The target was a bacterial HEPN domain-containing protein. The site was a mostly helical surface centred on its C-terminal helix, and the binder was a 123-residue nanobody (VHH). Every structure and outcome here was computed, and nothing was measured.

Target sequence: MTKEEHIKYWLESAQHDLESAENILDSGRYDWCLFIGHLALEKILKAVFVDRNDNNMPPKVHNLVRLAELSKIELDEDQKFHLDKISDFNIQTRYPDYKLDFYKRCNLEYTNEYLAKIKEFYAWFSSLLK

Starting nanobody: DVQLVESGGGLVQPGGSLRLSCAASGFDFSGGIMGWFRQAPGKEREFIGAIYVGTGIAFYAISEKGRFTISRDNSKNTLYLQMNSLRPEDTAVYYCAKSNARGISRTSYVDYWGQGTLVTVSS

The two are predicted to dock like this:
């Protein structure tokens, strides 16, 4: 798989996930919306990793701050804080004790706030590939 | 000095289209993030969308459902907002915005504002 094909794979998968997250928001499944949204960020960051690391395989890392750093992206403290928070959506959705707490926290207002942050990060990371 | 000057506002009938322009000066237009907000009477400024000027990658508010398109022409230092299928609730003052570093989706992130251009959607 060429570098260009590798990047396109992650981009298309990320774009699909972001569209899915917005559709899930409309259905009222807020915890799932944020889980899928965080997957979109993980995938776009993997595209940036491939672009900036000579077509190397992206690491098996789920923490978005660490993945951004490995992808040679400089983050300020506010960006680190929010990406760290978004990274937790993976854990909070997948494990029973965390899942119930997360589900209760995800009302429309909370979900709109974090999906907006996800979309802004996604656009930023996307802009780095061009 | 940074200047952002909006134009293209006016009266338009429901279902119509309008293109707003933002002429930018006083900074390097080749990089950074610019965007559009609007403010309806009695409401707070609402984010519409933004574009990374260098790459042309745009993103839109969650509430935006595909009627608006942001673009730019780097040769003219100009940002555009194409608005289609306009509705009376789109009546507002539309503002061009620039952010230096952090993001743009909140008014607190905006470093420079234009003066605004009024769009009125009415029969």
């Amino acid at each position: 798989m060429t570098k260009e094909e590798h990047i396109k794979y992650w981009l298309e998968s990320a774009q699909h996930d972001l569209e899915s997250a917005e559709n899930i928001l409309d259905s009222g499944r807020y915890d799932w919306c944020l889980f899928i949204g965080h997957l979109a960020l993980e995938k776009i960051l993997k595209a940036v990793f491939v672009d900036r690391n000579d077509n190397n395989m992206p690491p098996k890392v789920h923490n978005l701050v660490r993945l951004a750093e490995l992808s040679k992206i400089e983050l300020d403290e506010d960006q680190k804080f929010h990406l760290d928070k978004i990274s937790d959506f993976n854990i909070q959705t997948r494990y029973p004790d965390y899942k119930l707490d997360f589900y209760k926290r995800c009302n429309l207002e909370y979900t709109n706030e974090y999906l907006a942050k996800i979309k802004e990060f996604y656009a930023w990371f996307s802009s780095l590939l061009k | 000095d940074v200047q952002l000057v909006e134009s293209g506002g006016g009266l338009v009938q429901p279902g119509g289209s309008l293109r707003l322009s933002c002429a930018a000066s006083g900074f390097d237009f080749s990089g950074g993030i610019m965007g559009w907000f609007r403010q309806a009477p009695g409401k707070e400024r609402e984010f519409i969308g933004a574009i990374y000027v260098g790459t042309g990658i745009a993103f839109y508010a969650i509430s935006e459902k595909g009627r608006f398109t942001i673009s730019r022409d780097n040769s003219k230092n100009t940002l555009y907002l194409q608005m289609n299928s306009l509705r009376p609730e789109d009546t507002a003052v539309y503002y061009c915005a620039k952010s230096n570093a952090r993001g743009i989706s909140r008014t607190s992130y905006v470093d420079y504002w234009g003066q605004g251009t009024l769009v009125t959607v009415s029969s």

Numbering is sequential along each chain and follows no antibody scheme. In the starting model, the nanobody's CDR2 lay against the target from E120 to K130, framework I62 rested on target N112, L115, A116 and K119, and CDR3 hydrogen-bonded to target E120. Each mutation was made on the running best, initially this design.

## Trial 1: I104T

I104T in the binder gave what was likely a far poorer binder than the running best. In CDR3, I104 had hydrogen-bonded through its backbone to target E120, and with threonine the nanobody could not be placed reliably. Threonine has the same backbone, so that bond doesn't explain the result. Perhaps the larger, nonpolar isoleucine supported the loop's shape. I104 stayed.

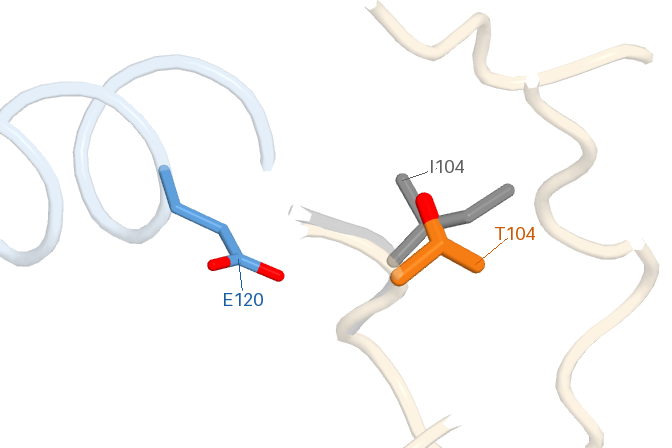
Binder mutation I104T beside target E120, with the old side chain in gray, the new one in orange and the target in blue. Each close-up shows one of several predicted models, with close polar atoms joined by dashes; only those that persist from model to model count as bonds in the text.

## Trial 2: R106Y

Versus the running best, the R106Y variant was predicted to be about an equally good binder. This CDR3 arginine had formed a salt bridge with target E113 while sitting near the like-charged target K117. Tyrosine only grazed both, so the loss of an attraction may have been offset by the loss of a repulsion. The mutation was not kept.

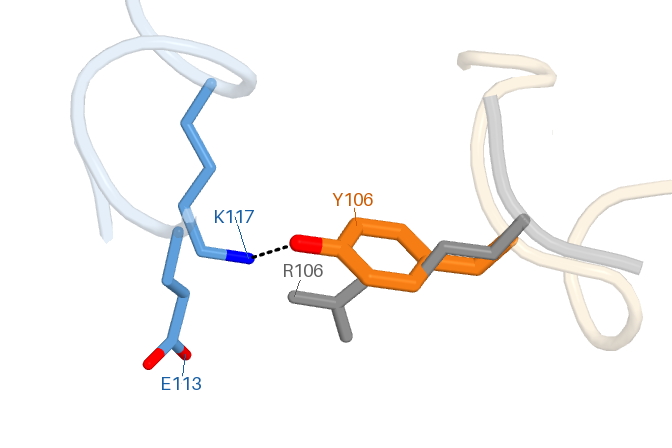
R106Y with target E113 and K117.

## Trial 3: Y52K

The Y52K variant's modelled binding fell far short of the running best. The CDR2 tyrosine had lain against target A123, W124 and S127, whereas lysine gave no dependable pose. A flexible, charged chain was probably a poor substitute for a ring on this largely nonpolar patch, and Y52 was retained.

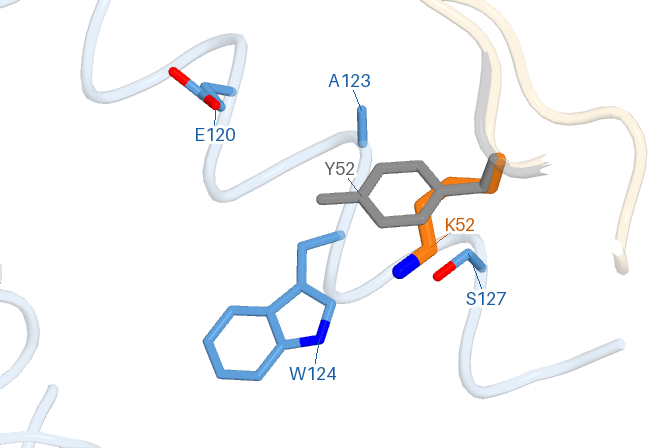
Y52K laid onto the earlier design's pose, with target E120, A123, W124 and S127.

## Trial 4: F59M

Once F59M was introduced, the nanobody became a much weaker binder in the prediction. F59, also in CDR2, had pressed against target E120 and A123, and no convincing complex emerged with methionine. Both side chains are hydrophobic, which suggests that the ring's flat, rigid shape mattered. F59 remained.

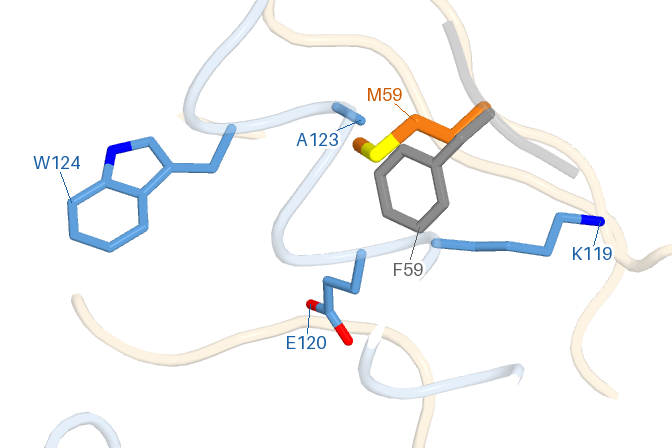
F59M superimposed on the earlier design's pose, with target K119, E120, A123 and W124.

## Trial 5: R102P

Taken on its own, R102P appeared to favor binding in the model. The CDR3 arginine had merely brushed target D76, Q79 and E120, while proline settled against target W124. Binder G103 and S105 also gained backbone hydrogen bonds to target E120, and binder R106 gained a salt bridge with target D78.

Proline sits well on aromatic rings and restricts the backbone, so it may have both added packing and organized the loop. This variant became the running best.

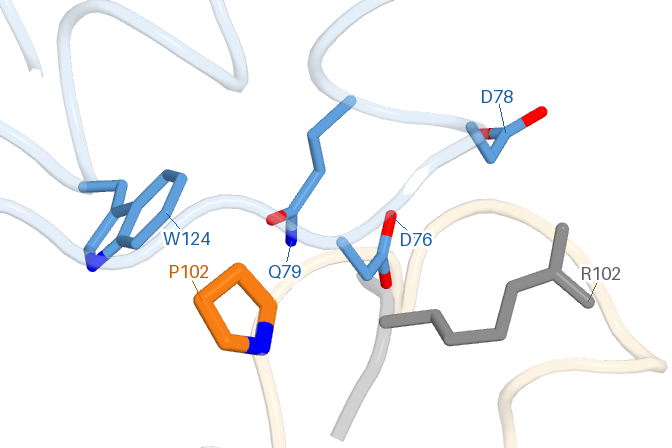
R102P with target D76, D78, Q79 and W124.

## Trial 6: I57L

With I57L, the nanobody was predicted to bind far more poorly than the running best. In CDR2, I57 had covered target A123, S126 and S127, and leucine left the binding pose uncertain. The two residues match in size but branch at different carbons, so shape was the likely issue. The mutation was dropped.

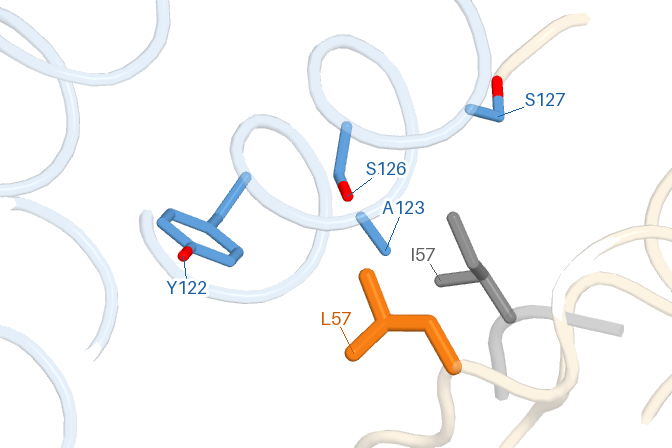
I57L with target Y122, A123, S126 and S127.

## Trial 7: I57N

Against the running best, the I57N variant was computed to be much the weaker binder. Isoleucine's contacts with target A123, S126 and S127 gave way to an unreliable pose. Asparagine could in principle hydrogen-bond to serines, but that apparently did not make up for isoleucine's shape and nonpolar surface. The running best was unchanged.

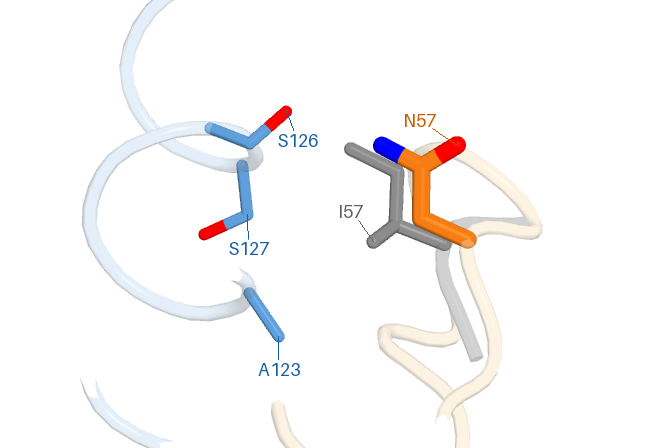
I57N laid onto the earlier design's pose, with target A123, S126 and S127.

## Trial 8: I57P

In predicted binding, the I57P variant underperformed the running best by a wide margin. No trustworthy arrangement replaced isoleucine's packing on target A123, S126 and S127. Proline lacks a backbone NH and may have distorted this stretch of CDR2, so I57 stayed.

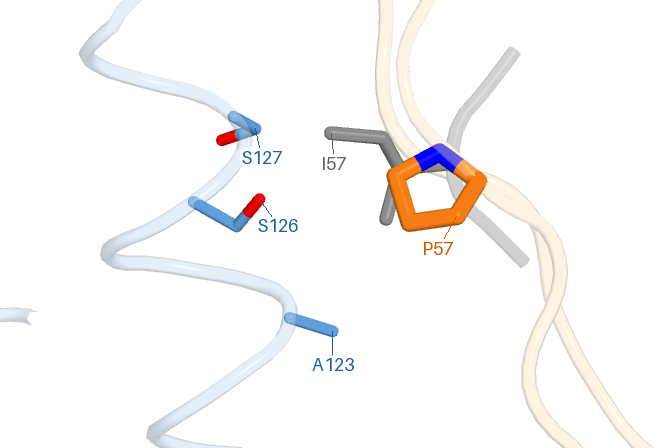
I57P placed on the earlier design's pose, with target A123, S126 and S127.

## Trial 9: G103L

Once G103L was introduced, the nanobody was predicted to bind more tightly. The CDR3 glycine had offered a backbone hydrogen bond to target E120, whereas leucine nestled against target E120, F121 and W124. The salt bridge between binder R106 and target D78 was lost, but burying a hydrophobic side chain beside aromatic rings plausibly outweighed it. G103L was carried forward with R102P.

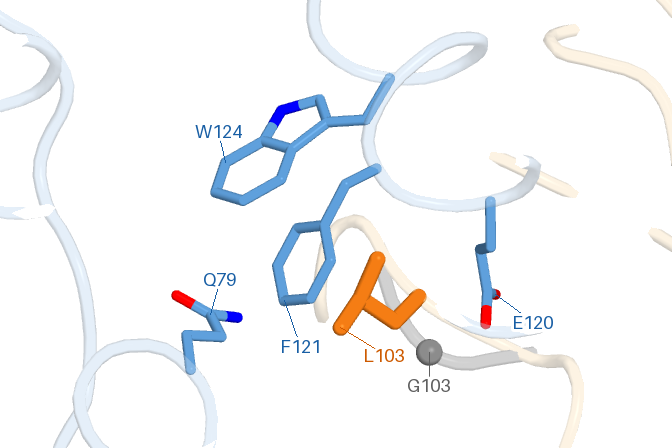
G103L with target Q79, E120, F121 and W124.

## Trial 10: I57V

By itself, I57V appeared binding-neutral in the model. Valine kept contact with target A123 and S127 but not S126, and binder L103 lost its packing on target W124. Like isoleucine, and unlike leucine, asparagine or proline, valine branches at the beta carbon, which may be why it was tolerated. The running best kept I57.

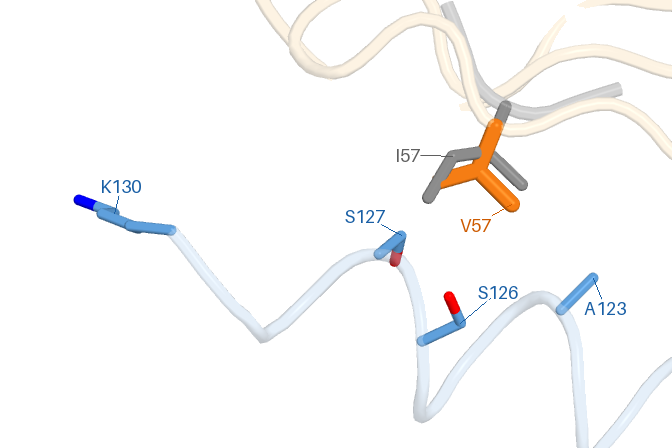
I57V with target A123, S126, S127 and K130.

## Trial 11: Y52W

Y52W in the binder made for far poorer expected binding than the running best. Tyrosine had fitted against target A123, W124 and S127, but tryptophan yielded no credible pose. Aromatic character alone seemed insufficient, and together with Y52K this pointed to a need for tyrosine's particular size and shape. Y52 stayed.

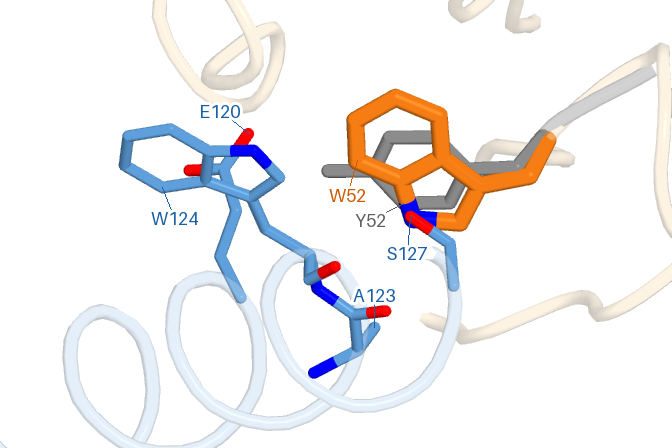
Y52W laid onto the earlier design's pose, with target E120, A123, W124 and S127.

## Trial 12: I104L

Versus the running best, the I104L variant was predicted to be the weaker binder by far. The backbone hydrogen bond from I104 to target E120 gave way to an uncertain pose, and again the contacts don't say why. Since neither threonine nor leucine served, the loop may need both hydrophobic bulk and beta branching here. I104 was retained.

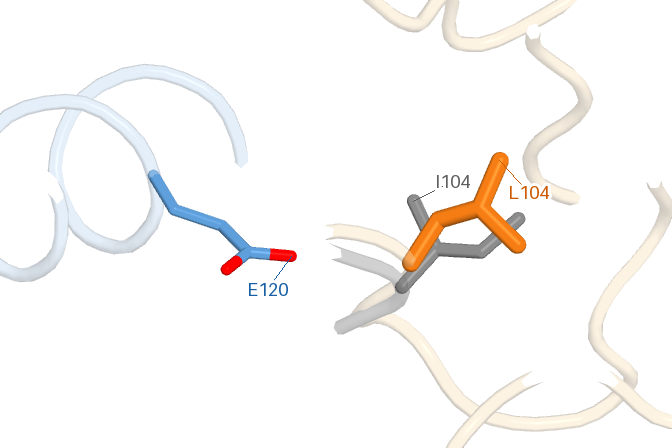
I104L with target E120.

## Trial 13: Y109S

The Y109S variant's computed binding roughly paralleled that of the running best. The CDR3 tyrosine had hydrogen-bonded to target D78, while serine made no lasting contact with the target. That bond seemingly contributed little, as is common when water can replace a polar partner. The mutation was not carried forward.

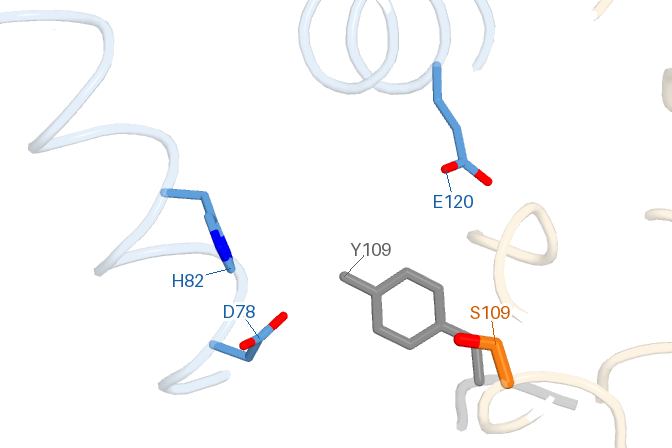
Y109S with target D78, H82 and E120.

## Trial 14: S105H

With S105H introduced, the nanobody became a much weaker binder in the model. This CDR3 serine had hydrogen-bonded to target E120 through both backbone and side chain, and histidine left no well-defined complex. A small hydroxyl can approach a carboxylate alongside its own backbone, where a bulky ring probably could not fit. S105 remained.

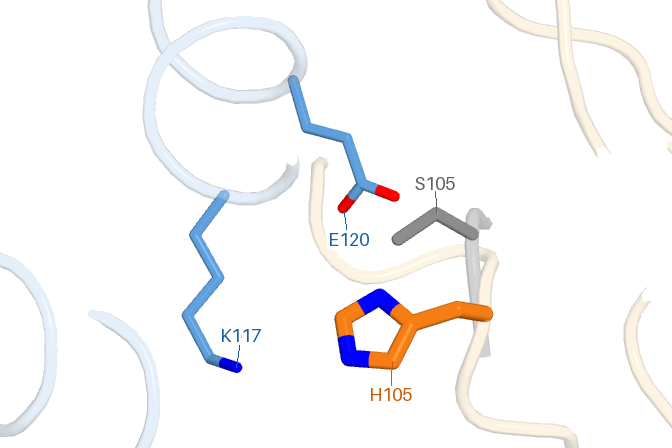
S105H with target K117 and E120.

## Trial 15: A101G

Taken alone, A101G was predicted to favor binding. Neither alanine nor glycine at this CDR3 position touched the target consistently, and binder L103 lost its packing on target W124, so the contacts don't explain the gain. Glycine may have allowed a more comfortable backbone conformation just before P102. This variant became the running best.

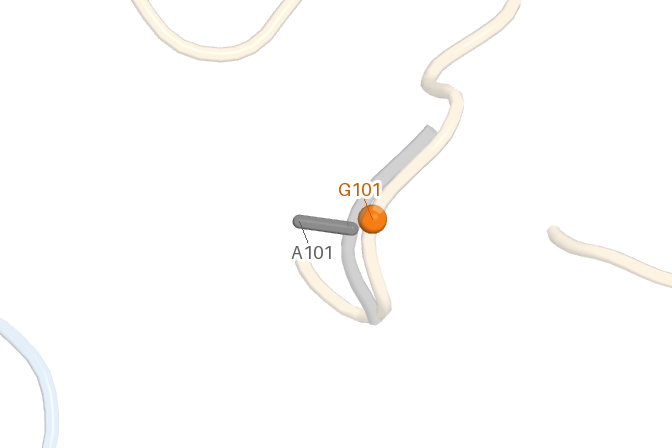
A101G, with no target residue close enough to be drawn.

## The overall best

The best design carried A101G, R102P and G103L. It ranked far above the start, and its interface was predicted with confidence.

Final nanobody: DVQLVESGGGLVQPGGSLRLSCAASGFDFSGGIMGWFRQAPGKEREFIGAIYVGTGIAFYAISEKGRFTISRDNSKNTLYLQMNSLRPEDTAVYYCAKSNGPLISRTSYVDYWGQGTLVTVSS

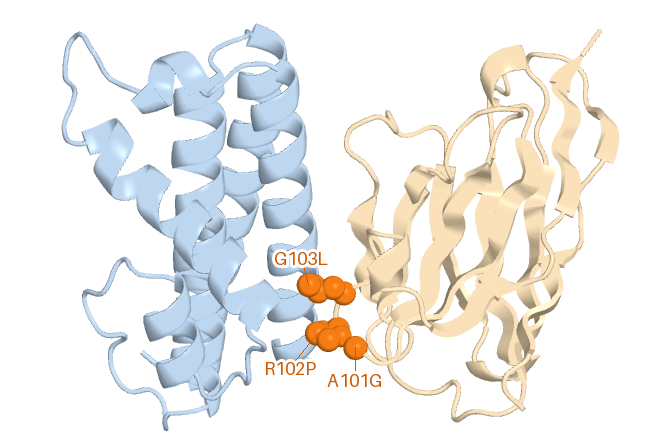
The whole final complex, with the target in pale blue, the binder in pale orange and the side chains that differ from the start as orange spheres.

## What this target wants

The predictions favored a close shape match between CDR2 and the target's C-terminal helix: tyrosine at binder position 52, phenylalanine at 59, and a beta-branched hydrophobic residue, isoleucine or valine, at 57. All of these touched target A123. Binder T55, Y60 and I62 also contacted the target but were never varied.

In CDR3, the predictions favored glycine at 101, proline at 102 against target W124, and leucine at 103 against target E120 and F121. Isoleucine at 104 and a small serine at 105 supplied hydrogen bonds to target E120. Binder positions 106 and 109 each tolerated the one substitution tried.

The changes to avoid, on these predictions, were lysine or a larger ring at 52, leucine, asparagine or proline at 57, and a bulky histidine at 105. Even mild-looking swaps, such as methionine at 59 or leucine or threonine at 104, were strongly disfavored.